Antibody swaps against the ArsR regulatory protein of Fluviicola

The surface this antibody Fv covers on Fluviicola ArsR is largely helical, with adjoining loops and strands, and mixes hydrophobic side chains with acidic ones. All structures and binding outcomes here are computed predictions, not assay measurements.

Target: MGAIKFANYPQTQIRKSDVARAVSVPARITILKEIIAEGRTNGLYLTEVLRLSQPTIHHHLMVLKSSGLIKGDYFEESYFWYLNSECENELNAISWFLED

Starting Fv: VH: EVQLQESGPSLVKPSQTLSLTCSVTGDFIFIMAWSWIRKFPGNKLEYMGYIGFFKKPYYHPSLKSRISITRDTSKNQHYLQLSSVTTEDTATYYCANYGLSYWGEGTLVTVSA VL: DIVLTQSPATLSVTPGDSVSLSCRASQSIGYKLHWYQQKSHESPRLLIKYTSILYSGIPSRFSGSGSGTDFTLSINSVETEDFGMYFCQQIVSKISTFGGGTKLEIK

Computed backbone of the complex, before any changes:
């Protein structure tokens, strides 16, 4: 929350803030790197990779989704998460966090 | 889901540039990162480098002066160029995704006079 | 520079035997190790990610264990289709490295 909830920040600043929040936790950086490596991911696989509970993984996926960096959809009755192709500029801006 | 195919010459003369193309089809390939790997005679694998969604390449240090990896997102292709080849560059060359879960069929490139 | 040493270099077995292949890292890599199989005239095939996570479509007779510097790929009851080369890969480095491989061959 900005300091005062009545502050009218430009939508571009709110967007940048949401993207920064998305990469502020190592787990979410790891999720993004898995998606870049494989093209897509799913929650069950991520619980195994990160060794975190399903509710914790779901929370992280929701934060990433609300930032606009990822989308989710069904493919052949399985639900998958993938990078939002419309966010190339945002992904470039956070590339340092995604590079080793 | 993701299919990769290498193409290029199978015979290259020493001192020339080896040029290979990887053609990719499948889901989610726009955002993926892509790798080149080679296998020498004797079954030794070398990770040559990769190029990411951000189009910044990363190379094996021993190849850094001679290697170039680029991509053309509109064609779903990525490319390997290796300059100043010697017979020690004879290998089977593979393209793969960065996670190495999808591999091309590989193409044998022989460097000889 | 992270060096992966696989042993043995060659392992000769009869179908039905259970086997273990070793990969040792020159420094700790945590759980960041993958295993691949390569049969003659085929491309490498991912078997196991992150030490112990079986990749989709890989038979359950394959399993992985270890941590830090010592890692093991186990095959419970080897089948004739399992013969070939096996490689480990560390994924700590930006440009990763592979082990020298273990050849699994019929006795």
């Amino acid at each position: 929350m900005g300091a005062i909830k009545f502050a009218n920040y430009p939508q571009t600043q709110i967007r940048k803030s949401d993207v920064a929040r998305a990469v502020s936790v190592p787990a979410r950086i790891t999720i993004l790197k898995e998606i870049i490596a494989e093209g897509r991911t799913n929650g069950l696989y991520l619980t195994e990779v990160l060794r975190l509970s399903q509710p914790t993984i779901h929370h992280h996926l929701m934060v990433l989704k609300s930032s606009g960096l990822i989308k989710g959809d069904y493919f052949e009755e399985s639900y998958f998460w993938y990078l939002n192709s419309e966010c190339e500029n945002e992904l470039n801006a956070i590339s340092w966090f995604l590079e080793d | 889901e993701v299919q990769l195919q290498e193409s290029g010459p199978s015979l290259v003369k020493p001192s020339q540039t080896l040029s290979l193309t990887c053609s990719v089809t499948g889901d989610f390939i726009f955002i993926m990162a892509w790798s080149w790997i080679r296998k020498f005679p004797g079954n030794k694998l070398e990770y040559m480098g990769y190029i990411g969604f951000f189009k910044k390449p990363y190379y094996h240090p021993s190849l850094k002066s001679r290697i170039s990896i680029t991509r053309d997102t509109s064609k779903n292709q990525h490319y390997l160029q290796l300059s100043s080849v010697t017979t020690e560059d004879t290998a089977t060359y593979y393209c793969a995704n960065y996670g190495l879960s999808y591999w091309g069929e590989g193409t044998l490139v022989t460097v000889s006079a | 520079d992270i060096v992966l040493t696989q042993s043995p270099a060659t392992l000769s077995v009869t179908p039905g035997d259970s086997v273990s292949l070793s990969c040792r890292a020159s420094q700790s890599i945590g759980y960041k190790l993958h295993w691949y199989q390569q049969k003659s005239h085929e491309s490498p095939r991912l078997l196991i990610k992150y030490t112990s996570i079986l990749y989709s479509g890989i038979p359950s007779r394959f399993s992985g264990s270890g941590s830090g510097t010592d890692f093991t790929l186990s095959i419970n009851s080897v089948e004739t289709e399992d013969f070939g080369m096996y490689f480990c890969q560390q994924i700590v480095s930006k440009i990763s490295t592979f082990g020298g491989g273990t050849k699994l061959e019929i006795k």

Binder residues are marked HC (heavy chain) or LC (light chain) and numbered sequentially along each chain; unmarked residues belong to the target. Initially, the HC loops cover I36 to R40 and the L91 helix, while the LC meets E34 and Y45 to R51. Each candidate is compared with the parent sequence, the best design so far.

1. Flag on HC I31→M: a predicted affinity gain. In CDR-H1, isoleucine rests against L83. Methionine keeps that contact and reaches L91, so its longer, flexible chain probably fits this hydrophobic patch better. HC Y58 also picks up D100. This candidate becomes the parent sequence.

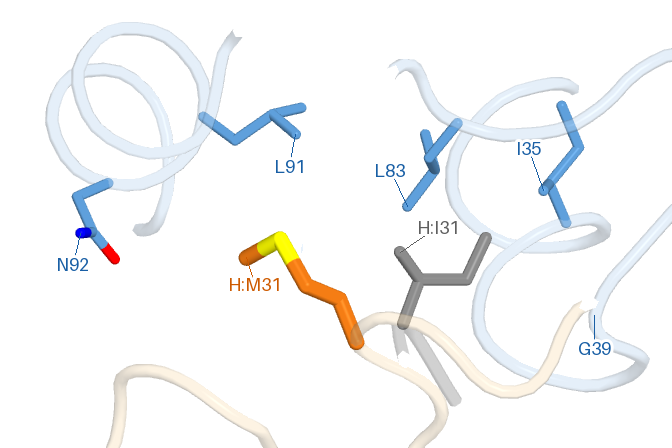
HC I31→M near L83 and L91, with the old side chain gray, the new one orange and target residues blue. These views use one predicted model apiece and draw its polar contacts as dashes; the text goes by what most predictions agree on, which may be fewer bonds.

2. With HC Y98→I, LC Y31→P and LC I53→R, the modelled interaction suffers. HC I98 still meets A37, but LC P31 gives up R51. LC R53 hydrogen-bonds to the E48 backbone while leaving Y45 and V49 and bringing positive charge near R51. Hydrogen bonds to A37 and E34 also disappear, so several causes are plausible.

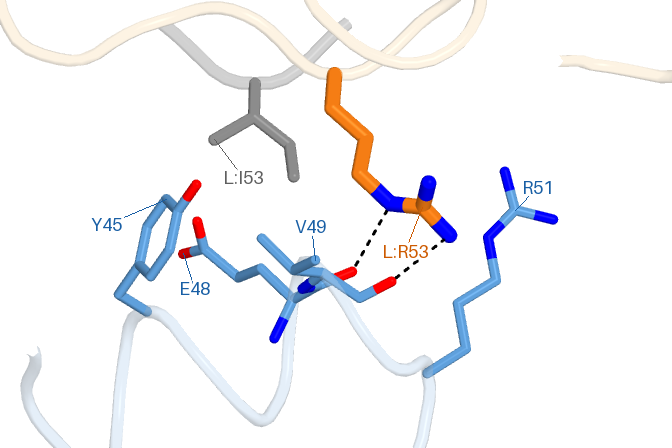
LC I53→R with Y45, E48, V49 and R51.

3. Consequence of HC F28→S and LC I53→G: greatly weakened predicted binding. Serine abandons the ring's contacts with G39, R40 and Y82, and glycine leaves Y45 and only grazes E48 and V49. The backbone bond from HC A33 to I36 also goes. Stripping two packed side chains likely explains the drop.

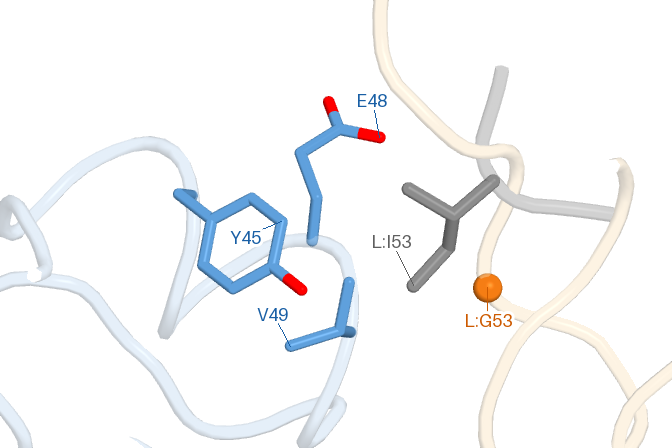
LC I53→G with Y45, E48 and V49.

4. Following HC F30→M, the complex is predicted to be about equally stable. Phenylalanine lies against S85, whereas methionine finds no lasting partner, suggesting that this contact contributes little. The parent sequence stays.

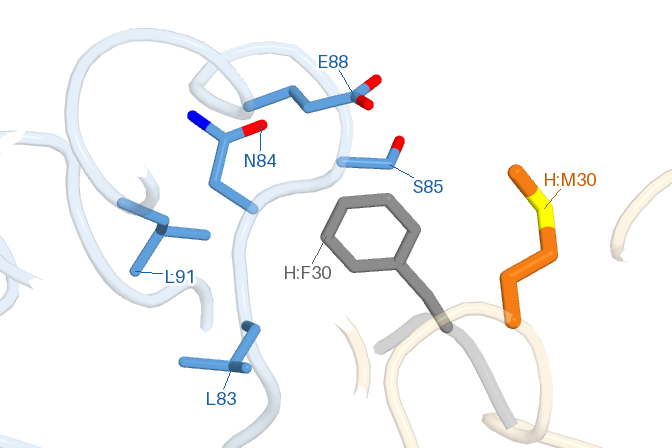
HC F30→M near S85 and E88.

5. For HC F28→G, computed binding shows a large loss relative to the parent sequence. Glycine leaves R40 and Y82 and merely brushes G39. Made alone, this swap points to the CDR-H1 ring as an anchor, though added backbone flexibility may also hurt.

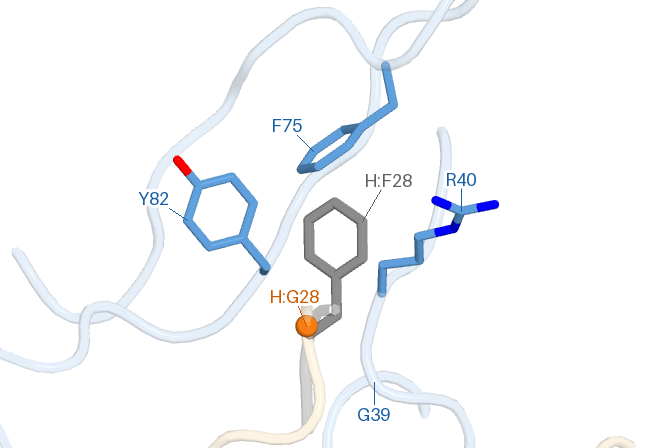
HC F28→G with G39, R40, F75 and Y82.

6. Flag on HC F30→V: little predicted change in affinity, and the swap is not kept. Valine, like methionine, loses S85. The contact between HC Y58 and D100 lapses in both candidates, so it too looks dispensable.

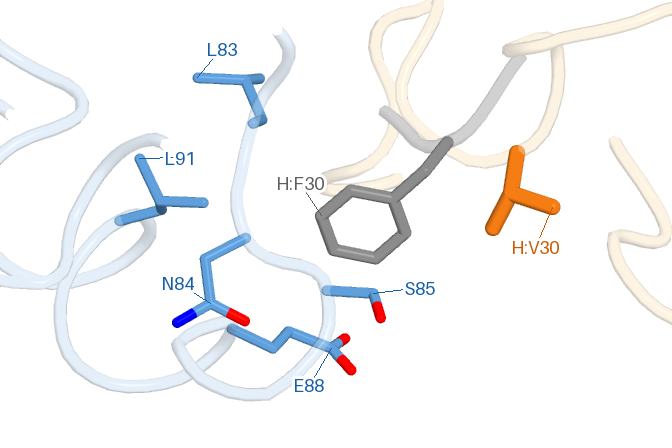
HC F30→V near S85 and E88.

7. With HC Y58→S and HC N97→R, the predicted interaction suffers. Serine releases D100. In CDR-H3, arginine replaces asparagine's hydrogen bond to the A37 backbone with a salt bridge and a hydrogen bond to E38. However, HC M32 shifts off E38 and HC A33 loses its bond to I36, suggesting that arginine crowds its neighbours.

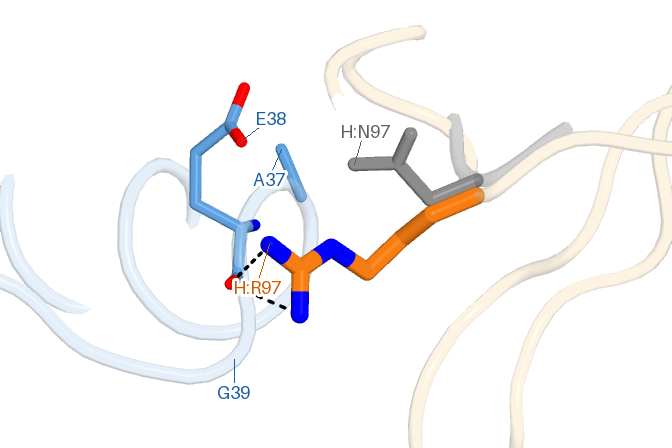
HC N97→R with A37, E38 and G39.

8. Consequence of HC F28→Y, LC Y31→N and LC I53→H: roughly preserved binding in the model. Tyrosine retains G39, R40 and Y82, consistent with a need for a ring there. Asparagine hardly reaches R51, while histidine gives up V49 but keeps Y45 and hydrogen-bonds to E48. None is carried forward.

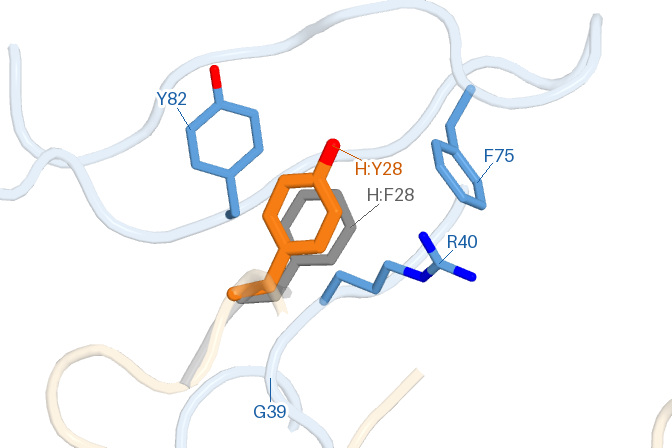
HC F28→Y with G39, R40, F75 and Y82.

9. Following HC F54→M and HC Y102→L, predicted stability is about the same, and the parent sequence stands. Methionine loses L91 and L98 but hydrogen-bonds to E99 through its backbone, while neighbouring HC F53 settles against I36, S95 and L98, perhaps compensating. HC L102 forfeits only a faint touch on E38.

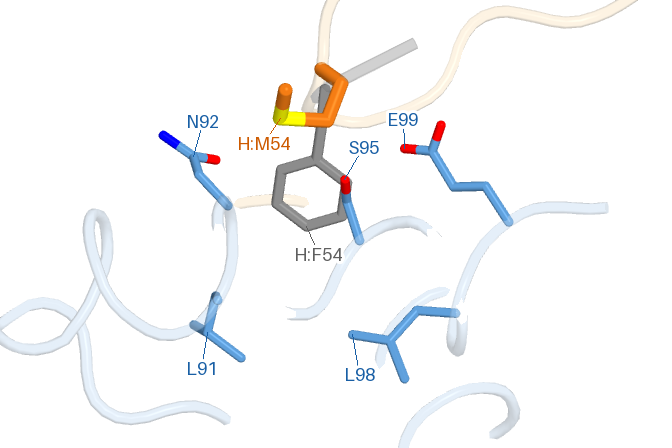
HC F54→M with L91, N92, S95, L98 and E99.

10. For HC G52→A, HC F53→S and HC G99→Y, modelled binding falls below that of the parent sequence. Neither new CDR-H2 residue holds a contact, and the packing on E88 by HC F53 is gone. Tyrosine lies against A37 and E38 but loses glycine's backbone bond to A37, one possible cause.

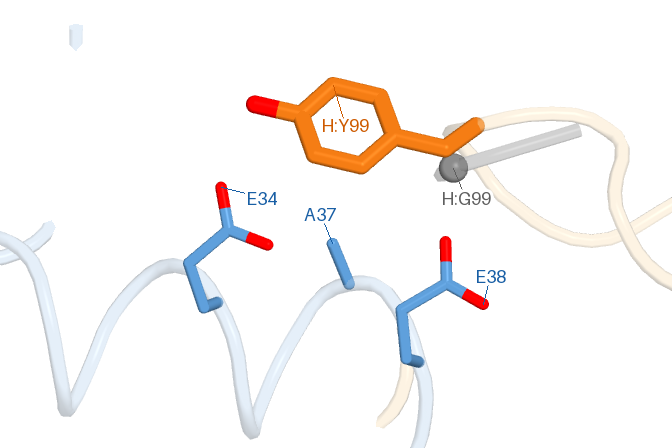
HC G99→Y with E34, A37 and E38.

11. Flag on HC Y58→S and LC Y55→W: a predicted affinity gain. Serine again releases D100. In CDR-L2, tyrosine has no stable contact, whereas the larger tryptophan ring reaches E38 and Y45. That packing plausibly outweighs the lost hydrogen bond from LC K49 to Y45, although neither swap is tested alone. Both enter the parent sequence.

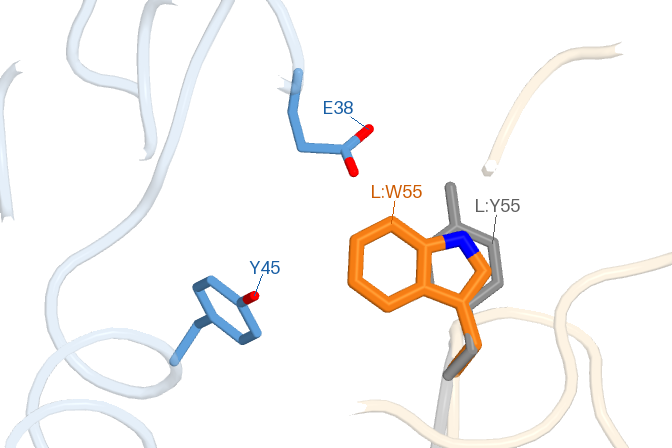
LC Y55→W with E38 and Y45.

12. With HC M32→A, HC L100→G and LC W55→Y, the computed interaction suffers. Alanine is too short to keep methionine's contacts with E38 and G39, and HC G100 only skims E38. Restoring tyrosine removes the packing on E38 and Y45. Reduced coverage of E38 from both chains may be responsible.

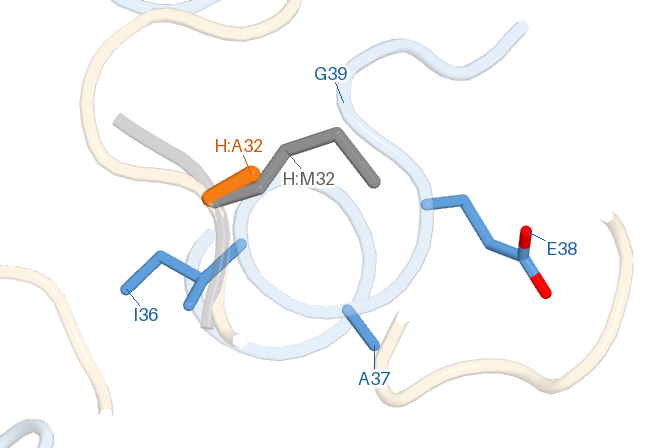
HC M32→A with I36, A37, E38 and G39.

13. Consequence of HC F30→K, HC M32→A and LC W55→Y: weakened predicted binding. Lysine scarcely meets S85, and the same contacts around E38 vanish, even as LC K49 regains Y45. The two swaps shared with candidate 12 are the likely cause, but their effects cannot be separated.

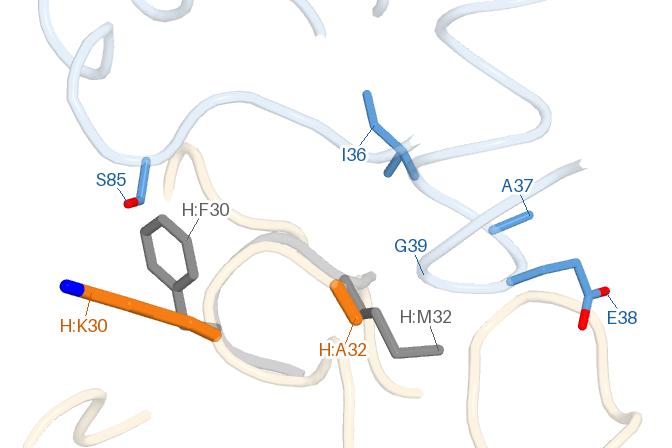
HC F30→K and HC M32→A with S85 and I36 to G39.

14. Following HC F30→K, HC F53→L and LC I29→V, the complex is predicted to be more stable. HC L53 packs against I36 where phenylalanine met L91, and HC K56 forms a salt bridge with E99. HC K30 and LC V29 make no persistent contact, and HC M31 leaves L91. A better-seated CDR-H2 may explain the gain, but no swap is isolated. All three are carried forward.

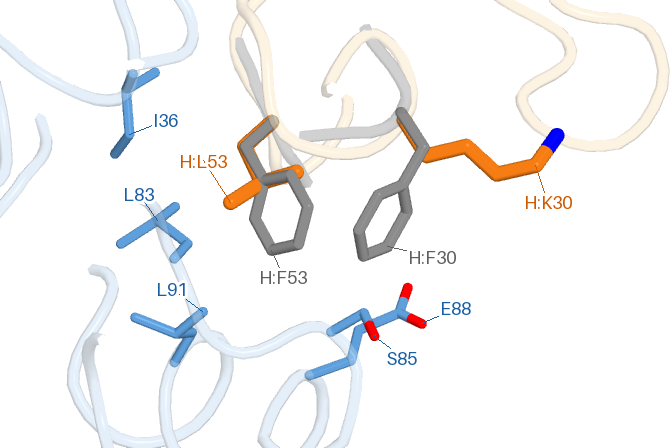
HC F53→L and HC F30→K with I36, S85 and L91.

15. For HC G99→L, predicted binding shows a loss against the parent sequence. Leucine touches A37 but, like tyrosine earlier, loses the backbone hydrogen bond, and LC W55 comes off E38. Glycine probably allows a close approach that bulky side chains prevent.

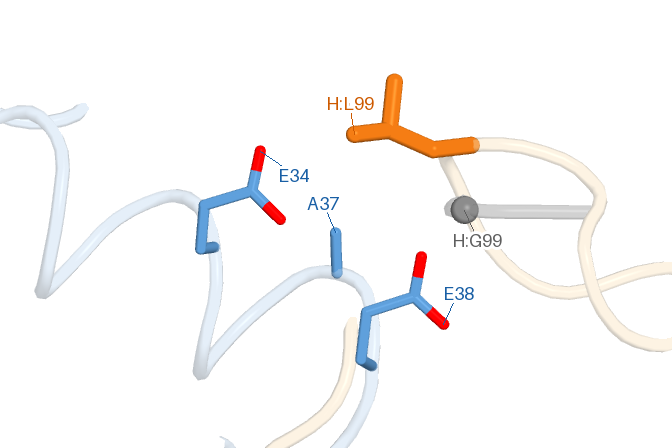
HC G99→L with E34, A37 and E38.

16. Flag on HC F54→S: essentially no predicted change in affinity. Serine exchanges packing along L91, N92, S95, L98 and E99 for a hydrogen bond to E99, and the HC K56 salt bridge goes. The contacts do not explain why this costs so little. The swap is not kept.

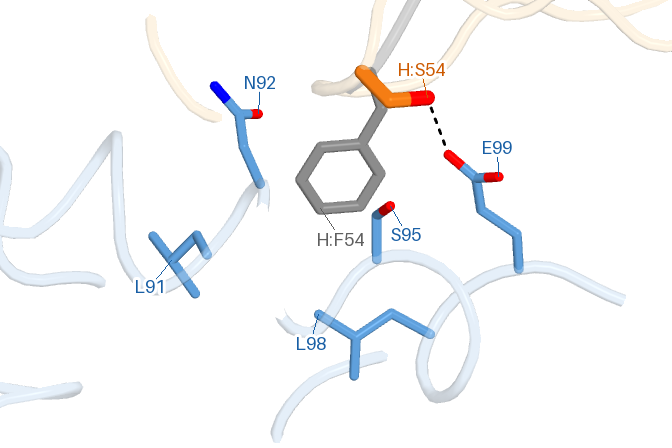
HC F54→S with L91, N92, S95, L98 and E99.

17. With HC F28→Y, HC F54→Y and HC Y98→F, the modelled interaction is largely unaffected. HC Y28 keeps G39, R40 and Y82 but not F75. HC Y54 trades L98 and E99 for a hydrogen bond to the L91 backbone, HC F98 stays on A37, and the HC K56 salt bridge lapses. These conservative ring exchanges appear tolerated but are not adopted.

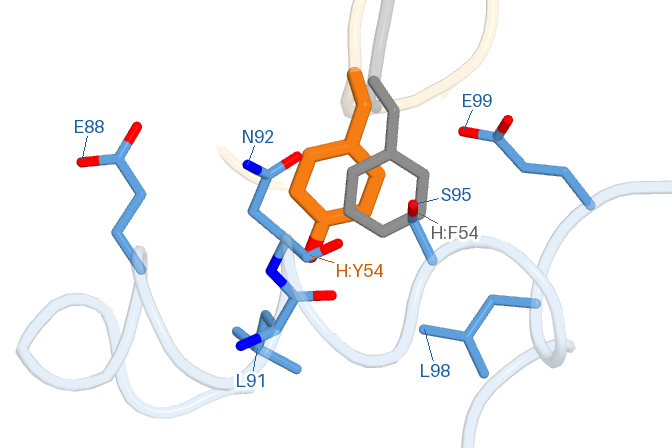
HC F54→Y with L91, N92, S95, L98 and E99.

Candidate 14 is the best design overall, with a confidently modelled interface and far better predicted binding than the start. It carries HC F30→K, HC I31→M, HC F53→L, HC Y58→S, LC I29→V and LC Y55→W.

Final Fv: VH: EVQLQESGPSLVKPSQTLSLTCSVTGDFIKMMAWSWIRKFPGNKLEYMGYIGLFKKPSYHPSLKSRISITRDTSKNQHYLQLSSVTTEDTATYYCANYGLSYWGEGTLVTVSA VL: DIVLTQSPATLSVTPGDSVSLSCRASQSVGYKLHWYQQKSHESPRLLIKYTSILWSGIPSRFSGSGSGTDFTLSINSVETEDFGMYFCQQIVSKISTFGGGTKLEIK

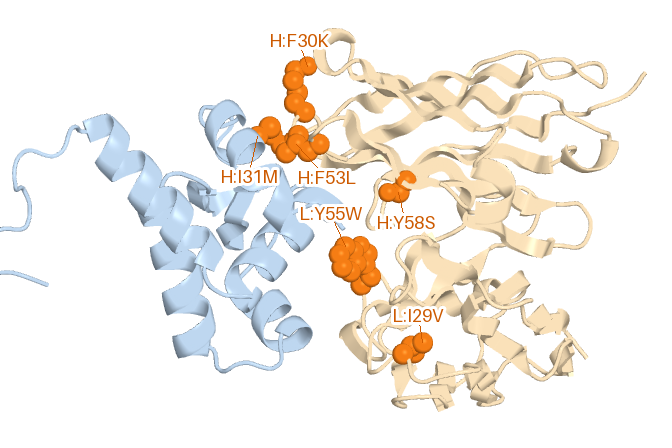
The final complex, with the target pale blue, the binder pale orange and side chains that differ from the start as orange spheres.

The predictions favor a close fit around I36 to R40. The clearest preferences are an aromatic ring at HC 28 against G39, R40 and Y82, glycine at HC 99 for the backbone bond to A37, and methionine over isoleucine at HC 31 beside L83. Combined swaps give more tentative support to HC M32 and LC W55 covering E38, a compact HC N97, HC L53 against I36, and isoleucine or histidine at LC 53 against Y45. HC 30 and HC 54 tolerate varied side chains, and HC 58 can do without its ring.

The predictions argue against shrinking HC 28 or adding bulk at HC 99. Less firmly, they disfavor positive charge near R51 and pursuing a salt bridge to E38 at the expense of the backbone hydrogen bonds to I36 and A37.